Side-chain swaps in a nanobody designed against an IraD/Gp25-like domain-containing protein

Target sequence, possibly a single domain of the protein: MALGLYRGYSTYEYQRNKTFKLTDIELVKMDLLNHIYTRKGERVMMPNFGTRIPDLAFEPLDQLTLDILEEDLRTVIAFDPRVRLLNLTIIPYYDNNAVIASARLLYIELNITGNLDLNITFEGTQ

Starting nanobody (VHH) sequence: DVQLQASGGGSVQAGGSLRLSCVASQNISNFNRMGWYRQVPGSQRERVALIHYNRPYYAGSVEGRFTISRDNAKNSIYLQMNNLKPEDSAVYYCRAGRDRDYWGQGTQVTVSS

Predicted structure:
């Protein structure tokens, strides 16, 4: 699997086999999830790749954490040329130290909409 | 091991200002998280301000009134508190780190009507 190169994932699957368009959606989802769960700075050749979201596991679930989460999710999605964000819903569950995020995406080349759903658990200390 | 020392608390009338300081026992230039928390007795500790990867964030209750900053040369983290309200009265704690977080002792802020 190519590491962090969006062109490599999307273009490779699309150009190689157009009859597997549903497979292209799953590849895009996997790339987005890999980006979201990669700590910023972990890829030497791509220092801006990744998010602060892995660091949030050590933070309390409060409005500041939610602001960071939303900013980084929107940034990752906006950076990927294969999708366009139609709607982002973030629902915190403070008693469970968890967040459910659901991004409704337009897969531009395929002209299909679908959701990218995340369940993020936090272990921060107050 | 890093030790954080918070100071600058005190009593002030509503509408006043205070500046809290948090001095680290060693260099903080590699820290990616620096924040201020406050606690009223009987309540859970609340985060009011955070610098995360050089970006500041604020709780809605203090946004526009509080400003967090850092000075790496002085190994210090600051909280400028303006237009203080009685509900801002609390013990304020600093927290900072990268992979491991360190806590300062509290400094009392009391805002009277």
């Amino acid at each position: 699997m190519a590491l962090g190169l969006y062109r490599g994932y999307s273009t490779y699957e699309y150009q190689r086999n157009k009859t597997f368009k549903l497979t292209d959606i799953e590849l895009v989802k996997m790339d987005l999830l890999n980006h979201i769960y990669t700590r910023k700075g972990e890829r030497v050749m791509m220092p801006n790749f990744g998010t602060r979201i892995p660091d949030l596991a050590f933070e309390p679930l409060d409005q500041l954490t939610l602001d960071i989460l939303e900013e980084d999710l929107r940034t990752v999605i906006a950076f990927d040329p294969r999708v366009r964000l139609l709607n982002l819903t973030i629902i915190p569950y403070y008693d469970n130290n968890a967040v459910i995020a659901s991004a409704r995406l337009l897969y531009i080349e395929l002209n299909i909409t679908g959701n990218l759903d995340l369940n993020i658990t936090f272990e921060g200390t107050q | 091991d890093v030790q954080l020392q918070a100071s600058g608390g005190g009593s002030v009338q509503a509408g006043g200002s205070l500046r809290l300081s948090c001095v680290a026992s060693q260099n903080i230039s590699n820290f990616n998280r620096m924040g201020w928390y406050r606690q009223v007795p009987g309540s859970q500790r609340e985060r009011v301000a955070l610098i995360h990867y050089n970006r500041p964030y604020y709780a809605g209750s203090v946004e526009g009134r509080f400003t967090i900053s850092r000075d790496n040369a002085k190994n210090s983290i600051y909280l400028q508190m303006n237009n203080l309200k009685p509900e801002d009265s609390a013990v304020y704690y600093c927290r900072a780190g990268r992979d491991r977080d360190y806590w300062g002792q509290g400094t009392q802020v009391t805002v009277s009507s």

The site on the target comprised helical residues R52, D55, L56, F58, L64, T65, I68 and E71, and loop residues R39, E59, P60, D62 and Q126. The nanobody met it through all three binding loops (CDR1 to CDR3) and framework residue R47. Numbering runs sequentially along each chain rather than by an antibody scheme. All structures and outcomes below were computed, and none was measured in an experiment. Each variant was made from, and compared with, the working design, the best one up to that point.

The first variant combined Y57->F and Y58->F, and the predicted verdict was a loss. In CDR2, Y57 had hydrogen-bonded to target R52 and E71 and packed against L64, D67, I68 and E71, whereas Y58 only grazed L64. The variant could not be placed reliably on the target. Phenylalanine lacks the hydroxyl that tyrosine uses for hydrogen bonding, a plausible cause, although the two swaps were not separated.

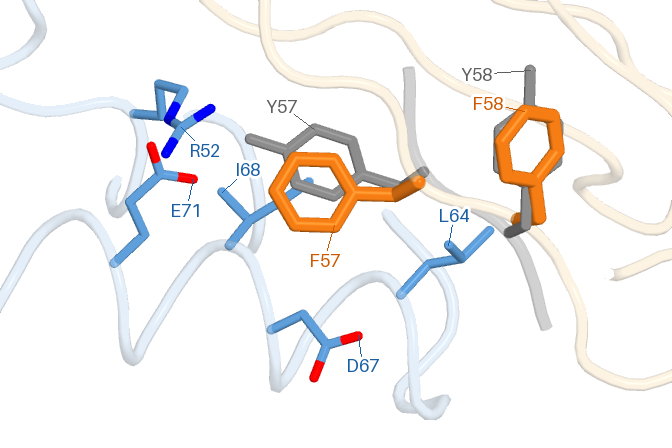
Y57->F and Y58->F near target R52, L64, D67, I68 and E71, with old side chains gray, new ones orange and target residues blue. These views use one predicted model apiece and draw its polar contacts as dashes; some don't hold up in repeat predictions, and the text doesn't count them.

Applied together, N32->D and Y53->E were predicted to be detrimental to binding. N32 in CDR1 had brushed target R39 and D55, while Y53 in CDR2 had packed on target R52 and hydrogen-bonded to D55. No dependable pose emerged. Either new carboxylate might have been repelled by target D55.

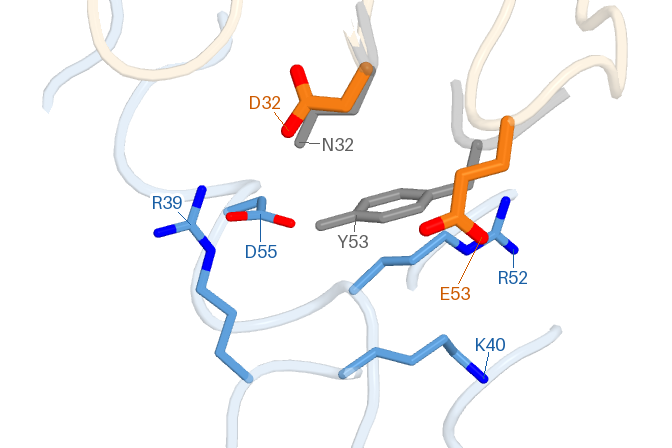
Y53->E and N32->D, laid onto the earlier pose, with target R39, K40, R52 and D55.

Against the working design, the variant with Y57->F and A59->P had a looser predicted hold. A59 in CDR2 had only skimmed target L64, and the new binding mode was uncertain. The tyrosine hydroxyl was again missing, but proline, which restricts the backbone, could also have contributed.

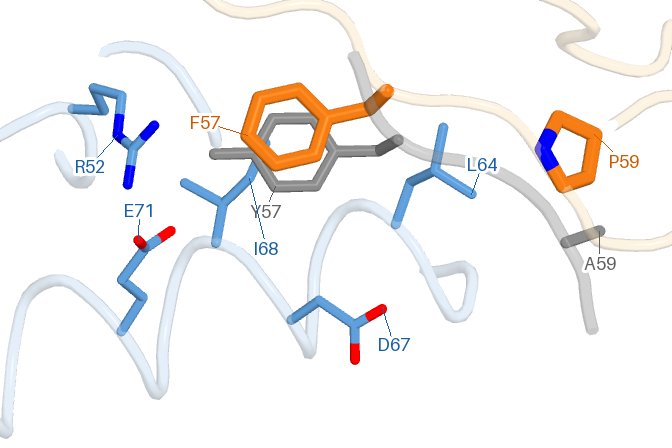
Y57->F and A59->P with target R52, L64, D67, I68 and E71.

With D99->S, the complex was expected to form less readily. D99 in CDR3 had made a salt bridge with target R39, which an uncharged serine cannot do. Losing that pairing may explain why no convincing pose was found.

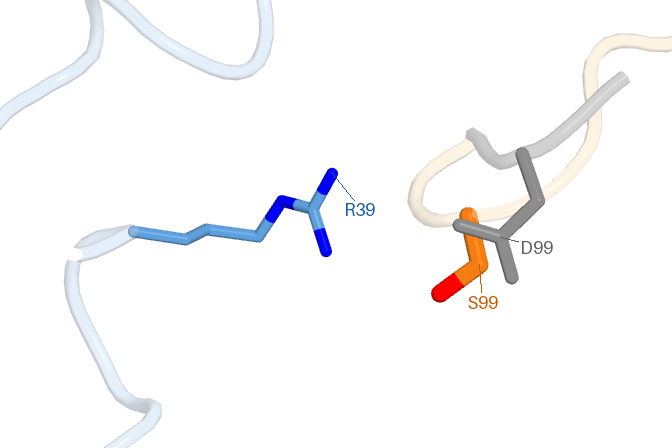
D99->S with target R39.

For M34->L, the computed verdict was a loss. This CDR1 methionine had made no consistent contact with the target, yet the variant lacked a trustworthy pose. The contacts did not explain the result.

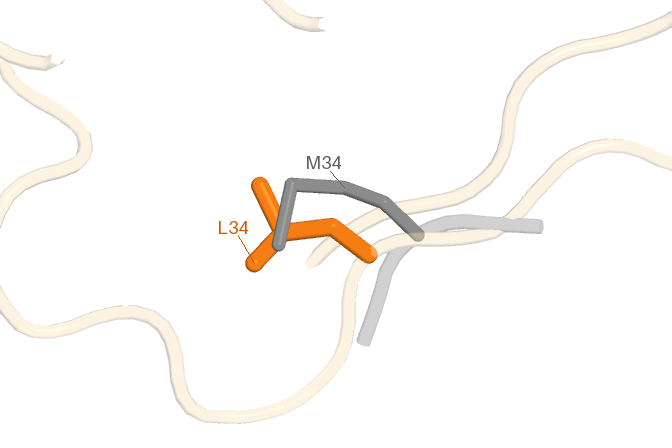
M34->L, with no target residue close enough to be drawn.

R33->W was predicted to be detrimental to binding. R33 in CDR1 had packed against target E59 and formed a salt bridge with it, while lying near the like-charged R39. The variant's placement was unresolved, plausibly because a bulky, neutral ring could not replace the charge pair.

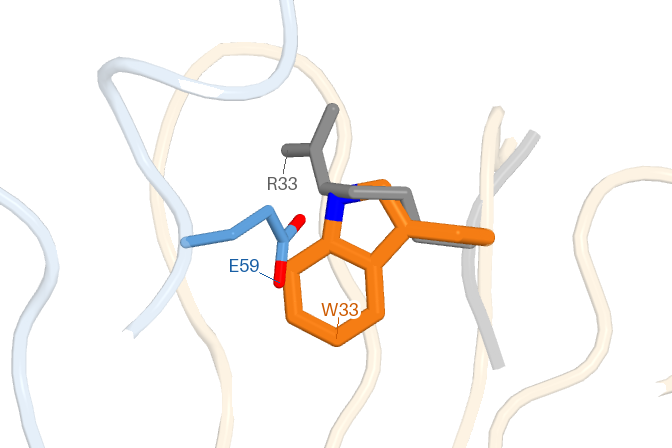
R33->W, laid onto the earlier pose, with target E59.

The R95->Y variant had a looser modelled hold than the working design. R95 in CDR3 had formed a salt bridge with target E59 and a hydrogen bond to the F58 backbone. Tyrosine removed a positive charge from beside E59, which may be why the variant found no reliable pose.

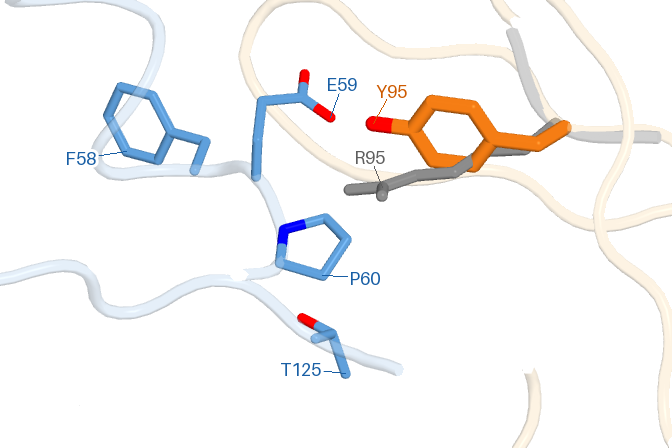
R95->Y, laid onto the earlier pose, with target F58, E59, P60 and T125.

With N30->S and R55->K, the complex was expected to form more readily. Position 30 in CDR1 had no lasting target contact before or after. In CDR2, K55 kept the salt bridge to target E71 without the arginine's close approach to positively charged target R52. Elsewhere, binder R95 lost its hydrogen bond to the F58 backbone. Reduced repulsion was a reasonable explanation, though neither swap was tested alone. Both were carried into the working design.

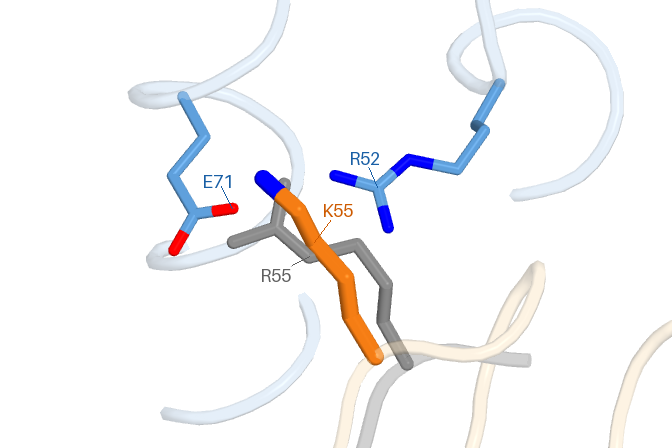
R55->K with target R52 and E71.

For Y53->R, the predicted verdict was a large loss. Y53 had been packing on target K40 and R52 and hydrogen-bonding to D55, and the variant had no credible pose. Arginine would have brought a positive charge beside two others. Since the variant containing glutamate here also fared poorly, this mixed-charge patch appeared to suit a neutral, hydrogen-bonding ring.

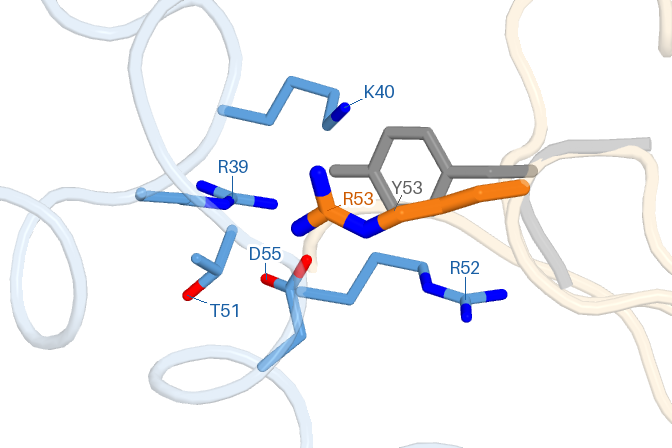
Y53->R, laid onto the earlier pose, with target R39, K40, T51, R52 and D55.

Together, Y57->G and D99->Y were predicted to be strongly detrimental to binding. Glycine removed the side chain that had linked target R52 and E71 and covered L64 and I68, while tyrosine removed the charge that had paired with target R39. The pose became indeterminate, and either swap could have been responsible.

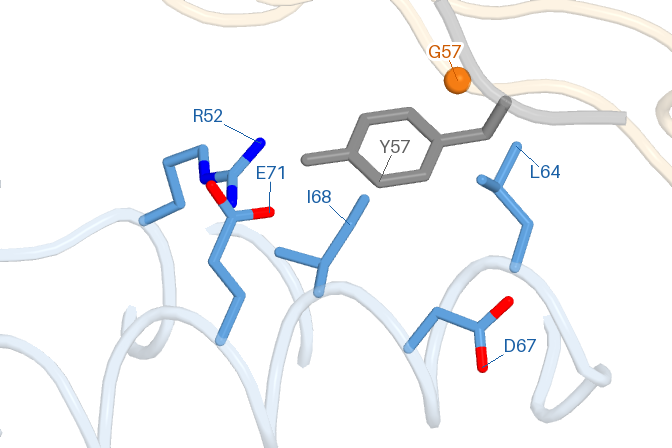
Y57->G with target R52, L64, D67, I68 and E71.

Relative to the working design, the variant with N32->L and R33->Q had a much looser predicted hold. It could not be positioned with confidence. N32 had made only glancing contacts, so the likelier cause was the loss of the R33 salt bridge to target E59, although leucine's share was unknown.

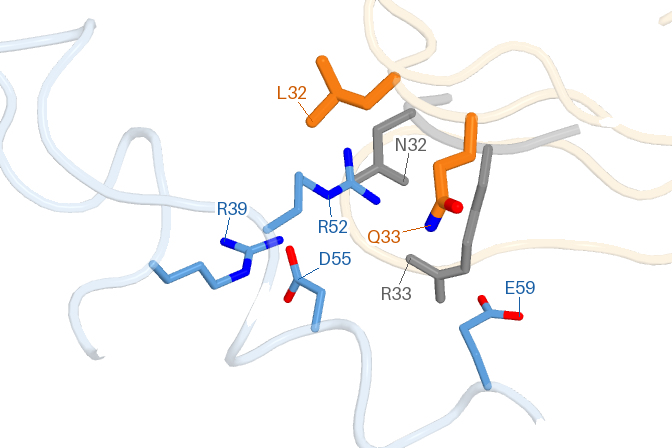
R33->Q and N32->L with target R39, R52, D55 and E59.

With R33->K, the complex was expected to form more readily. Lysine retained the salt bridge to target E59 and no longer lay close to target R39, while binder Y53 stopped packing on K40. Set beside the tryptophan and glutamine variants, this suggested that the position needed a positive charge, best kept clear of R39. K33 entered the working design.

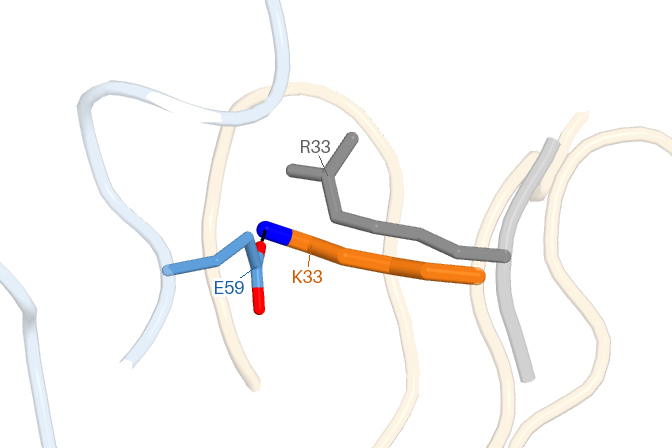
R33->K with target E59.

For Y57->M, the computed verdict was a loss. Methionine still packed on target L64, D67 and I68 but made neither hydrogen bond to R52 or E71. Binder H52 lost its backbone hydrogen bond to target R52 and its packing on I68, although it gained contact with target D55 and binder Y53 regained K40. Hydrophobic contact alone seemed insufficient at position 57.

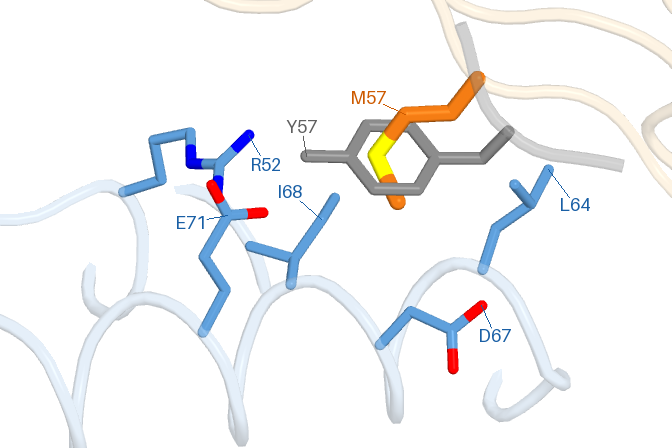
Y57->M with target R52, L64, D67, I68 and E71.

N32->R combined with D101->S was predicted to be roughly neutral for binding. R32 introduced a like charge near target R39, while S101 in CDR3 removed one near target E59 and touched that residue only lightly. The effects may have cancelled, or both may have been small. Neither swap was kept.

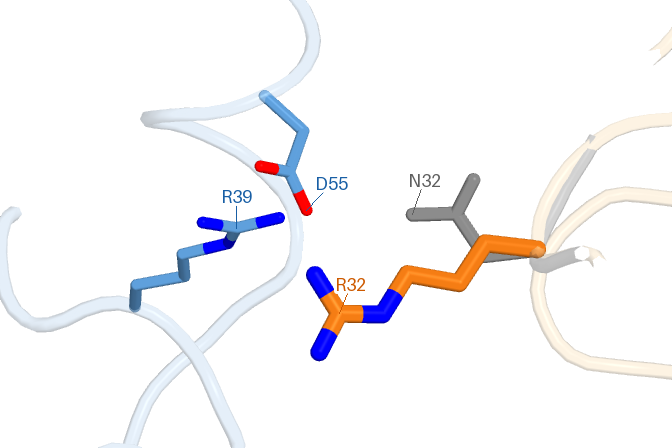
N32->R with target R39 and D55.

The variant with N32->E and Y57->W had a far looser modelled hold than the working design, and no well-defined pose. Tryptophan is larger than tyrosine and lacks its hydroxyl, so it probably could not reproduce the bonds to target R52 and E71. Glutamate near target D55 may have added a penalty.

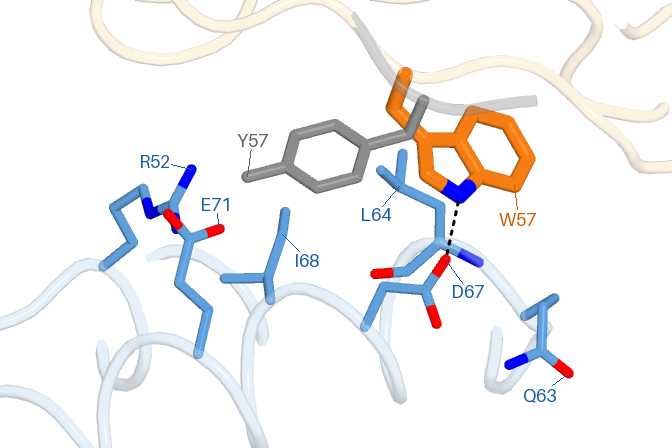
Y57->W with target R52, Q63, L64, D67, I68 and E71.

With R95->K, the complex was expected to form about as readily as before. Lysine preserved the salt bridge to target E59 but not the hydrogen bond that arginine was by then making to T125, and binder Y53 picked up packing on K40. The charge appeared to matter more than that hydrogen bond. The working design retained R95.

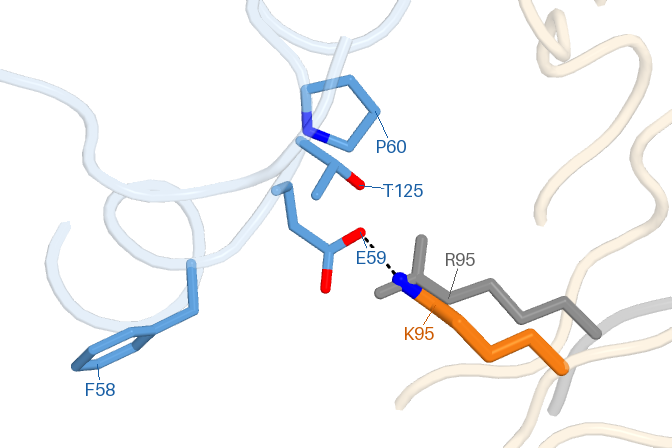
R95->K with target F58, E59, P60 and T125.

R95->Y was then applied to the current working design, and the predicted verdict was a loss. Tyrosine made no persistent target contact, giving up both E59 and T125. The Y53 hydrogen bond to target D55 and the D99 salt bridge to target R39 also disappeared, as did the unfavorable closeness of D101 to target E59. The positive charge at position 95 thus seemed to help seat the wider interface.

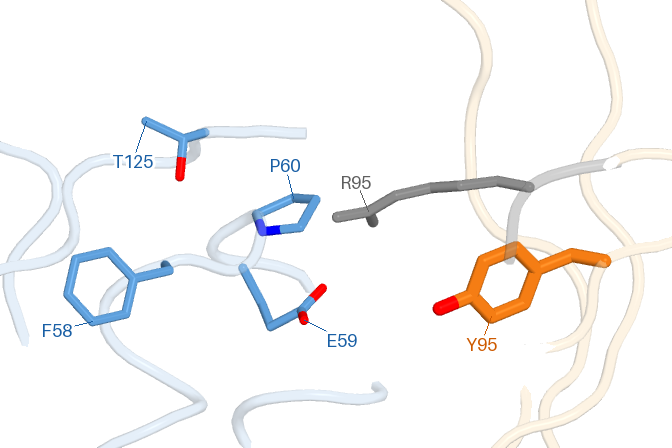
R95->Y with target F58, E59, P60 and T125.

H52->F was predicted to be strongly beneficial for binding. The CDR2 histidine had packed on target R52 and I68, with a backbone hydrogen bond to R52. Phenylalanine kept all of this and extended the packing to target D55 and L56. Elsewhere, binder Y57 lost contact with D67, and D101 was no longer close to target E59. The larger, less polar ring probably filled the space beside L56 and I68 more fully. F52 joined the working design.

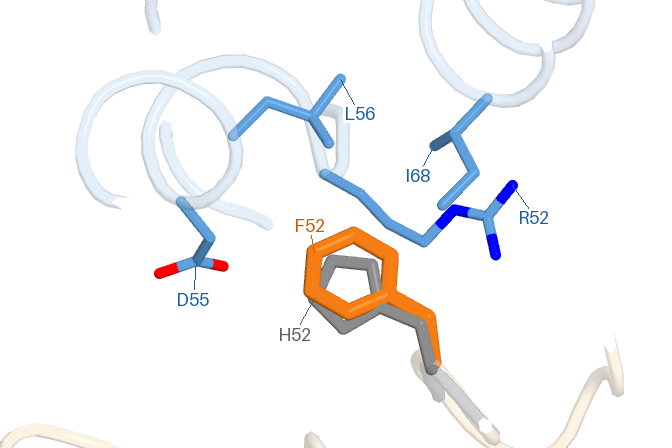
H52->F with target R52, D55, L56 and I68.

Made alone, Y57->F gave a much looser predicted hold than the working design. The ring still packed on target L64 and I68, but its hydrogen bond to R52 and all contact with E71 were gone. Binder F52 also lost its backbone hydrogen bond to target R52. Because only a hydroxyl had been removed, this variant pointed to that group as an anchor for CDR2, consistent with every other replacement of Y57.

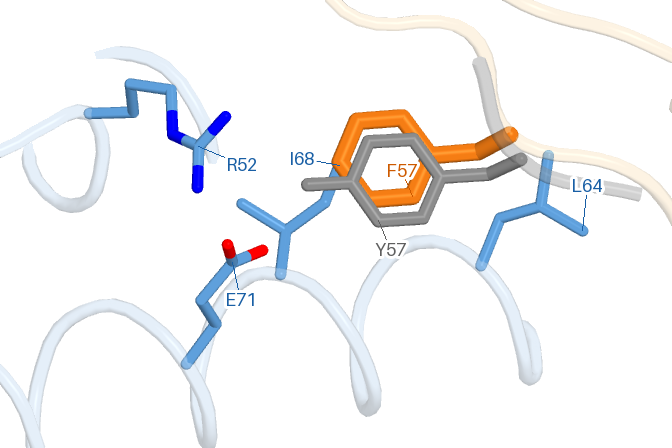
Y57->F with target R52, L64, I68 and E71.

The best design overall carried N30->S, R33->K, H52->F and R55->K. It was predicted to bind far better than the starting nanobody, with moderate confidence in the modelled interface.

Final sequence: DVQLQASGGGSVQAGGSLRLSCVASQNISSFNKMGWYRQVPGSQRERVALIFYNKPYYAGSVEGRFTISRDNAKNSIYLQMNNLKPEDSAVYYCRAGRDRDYWGQGTQVTVSS

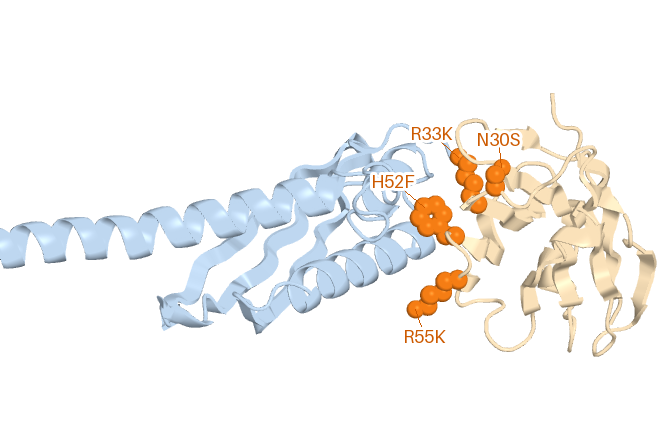
The whole final complex, with the target pale blue, the binder pale orange and side chains that differ from the start as orange spheres.

For this target, the predictions favored an aromatic CDR2 flanked by matched charges. Binder position 52 was best served by phenylalanine against target L56 and I68, position 53 by tyrosine against target R52 and D55, and position 57 by tyrosine, hydrogen-bonding to target R52 and E71 while covering L64 and I68. Target E59 called for positive charges at binder positions 33 and 95, with lysine preferred at 33 and either lysine or arginine accepted at 95. Lysine at binder 55 paired with target E71, though its benefit was seen only alongside S30, and aspartate at 99 paired with target R39. Framework R47, never varied, formed salt bridges with target E59 and D62 and also contacted P60, L64 and T65.

The predictions argued against removing the Y57 hydroxyl, charging position 53, neutralizing positions 33, 95 or 99, and exchanging M34 for leucine. They also hinted that positive side chains did best when they reached their acidic partners without crowding target R39 or R52.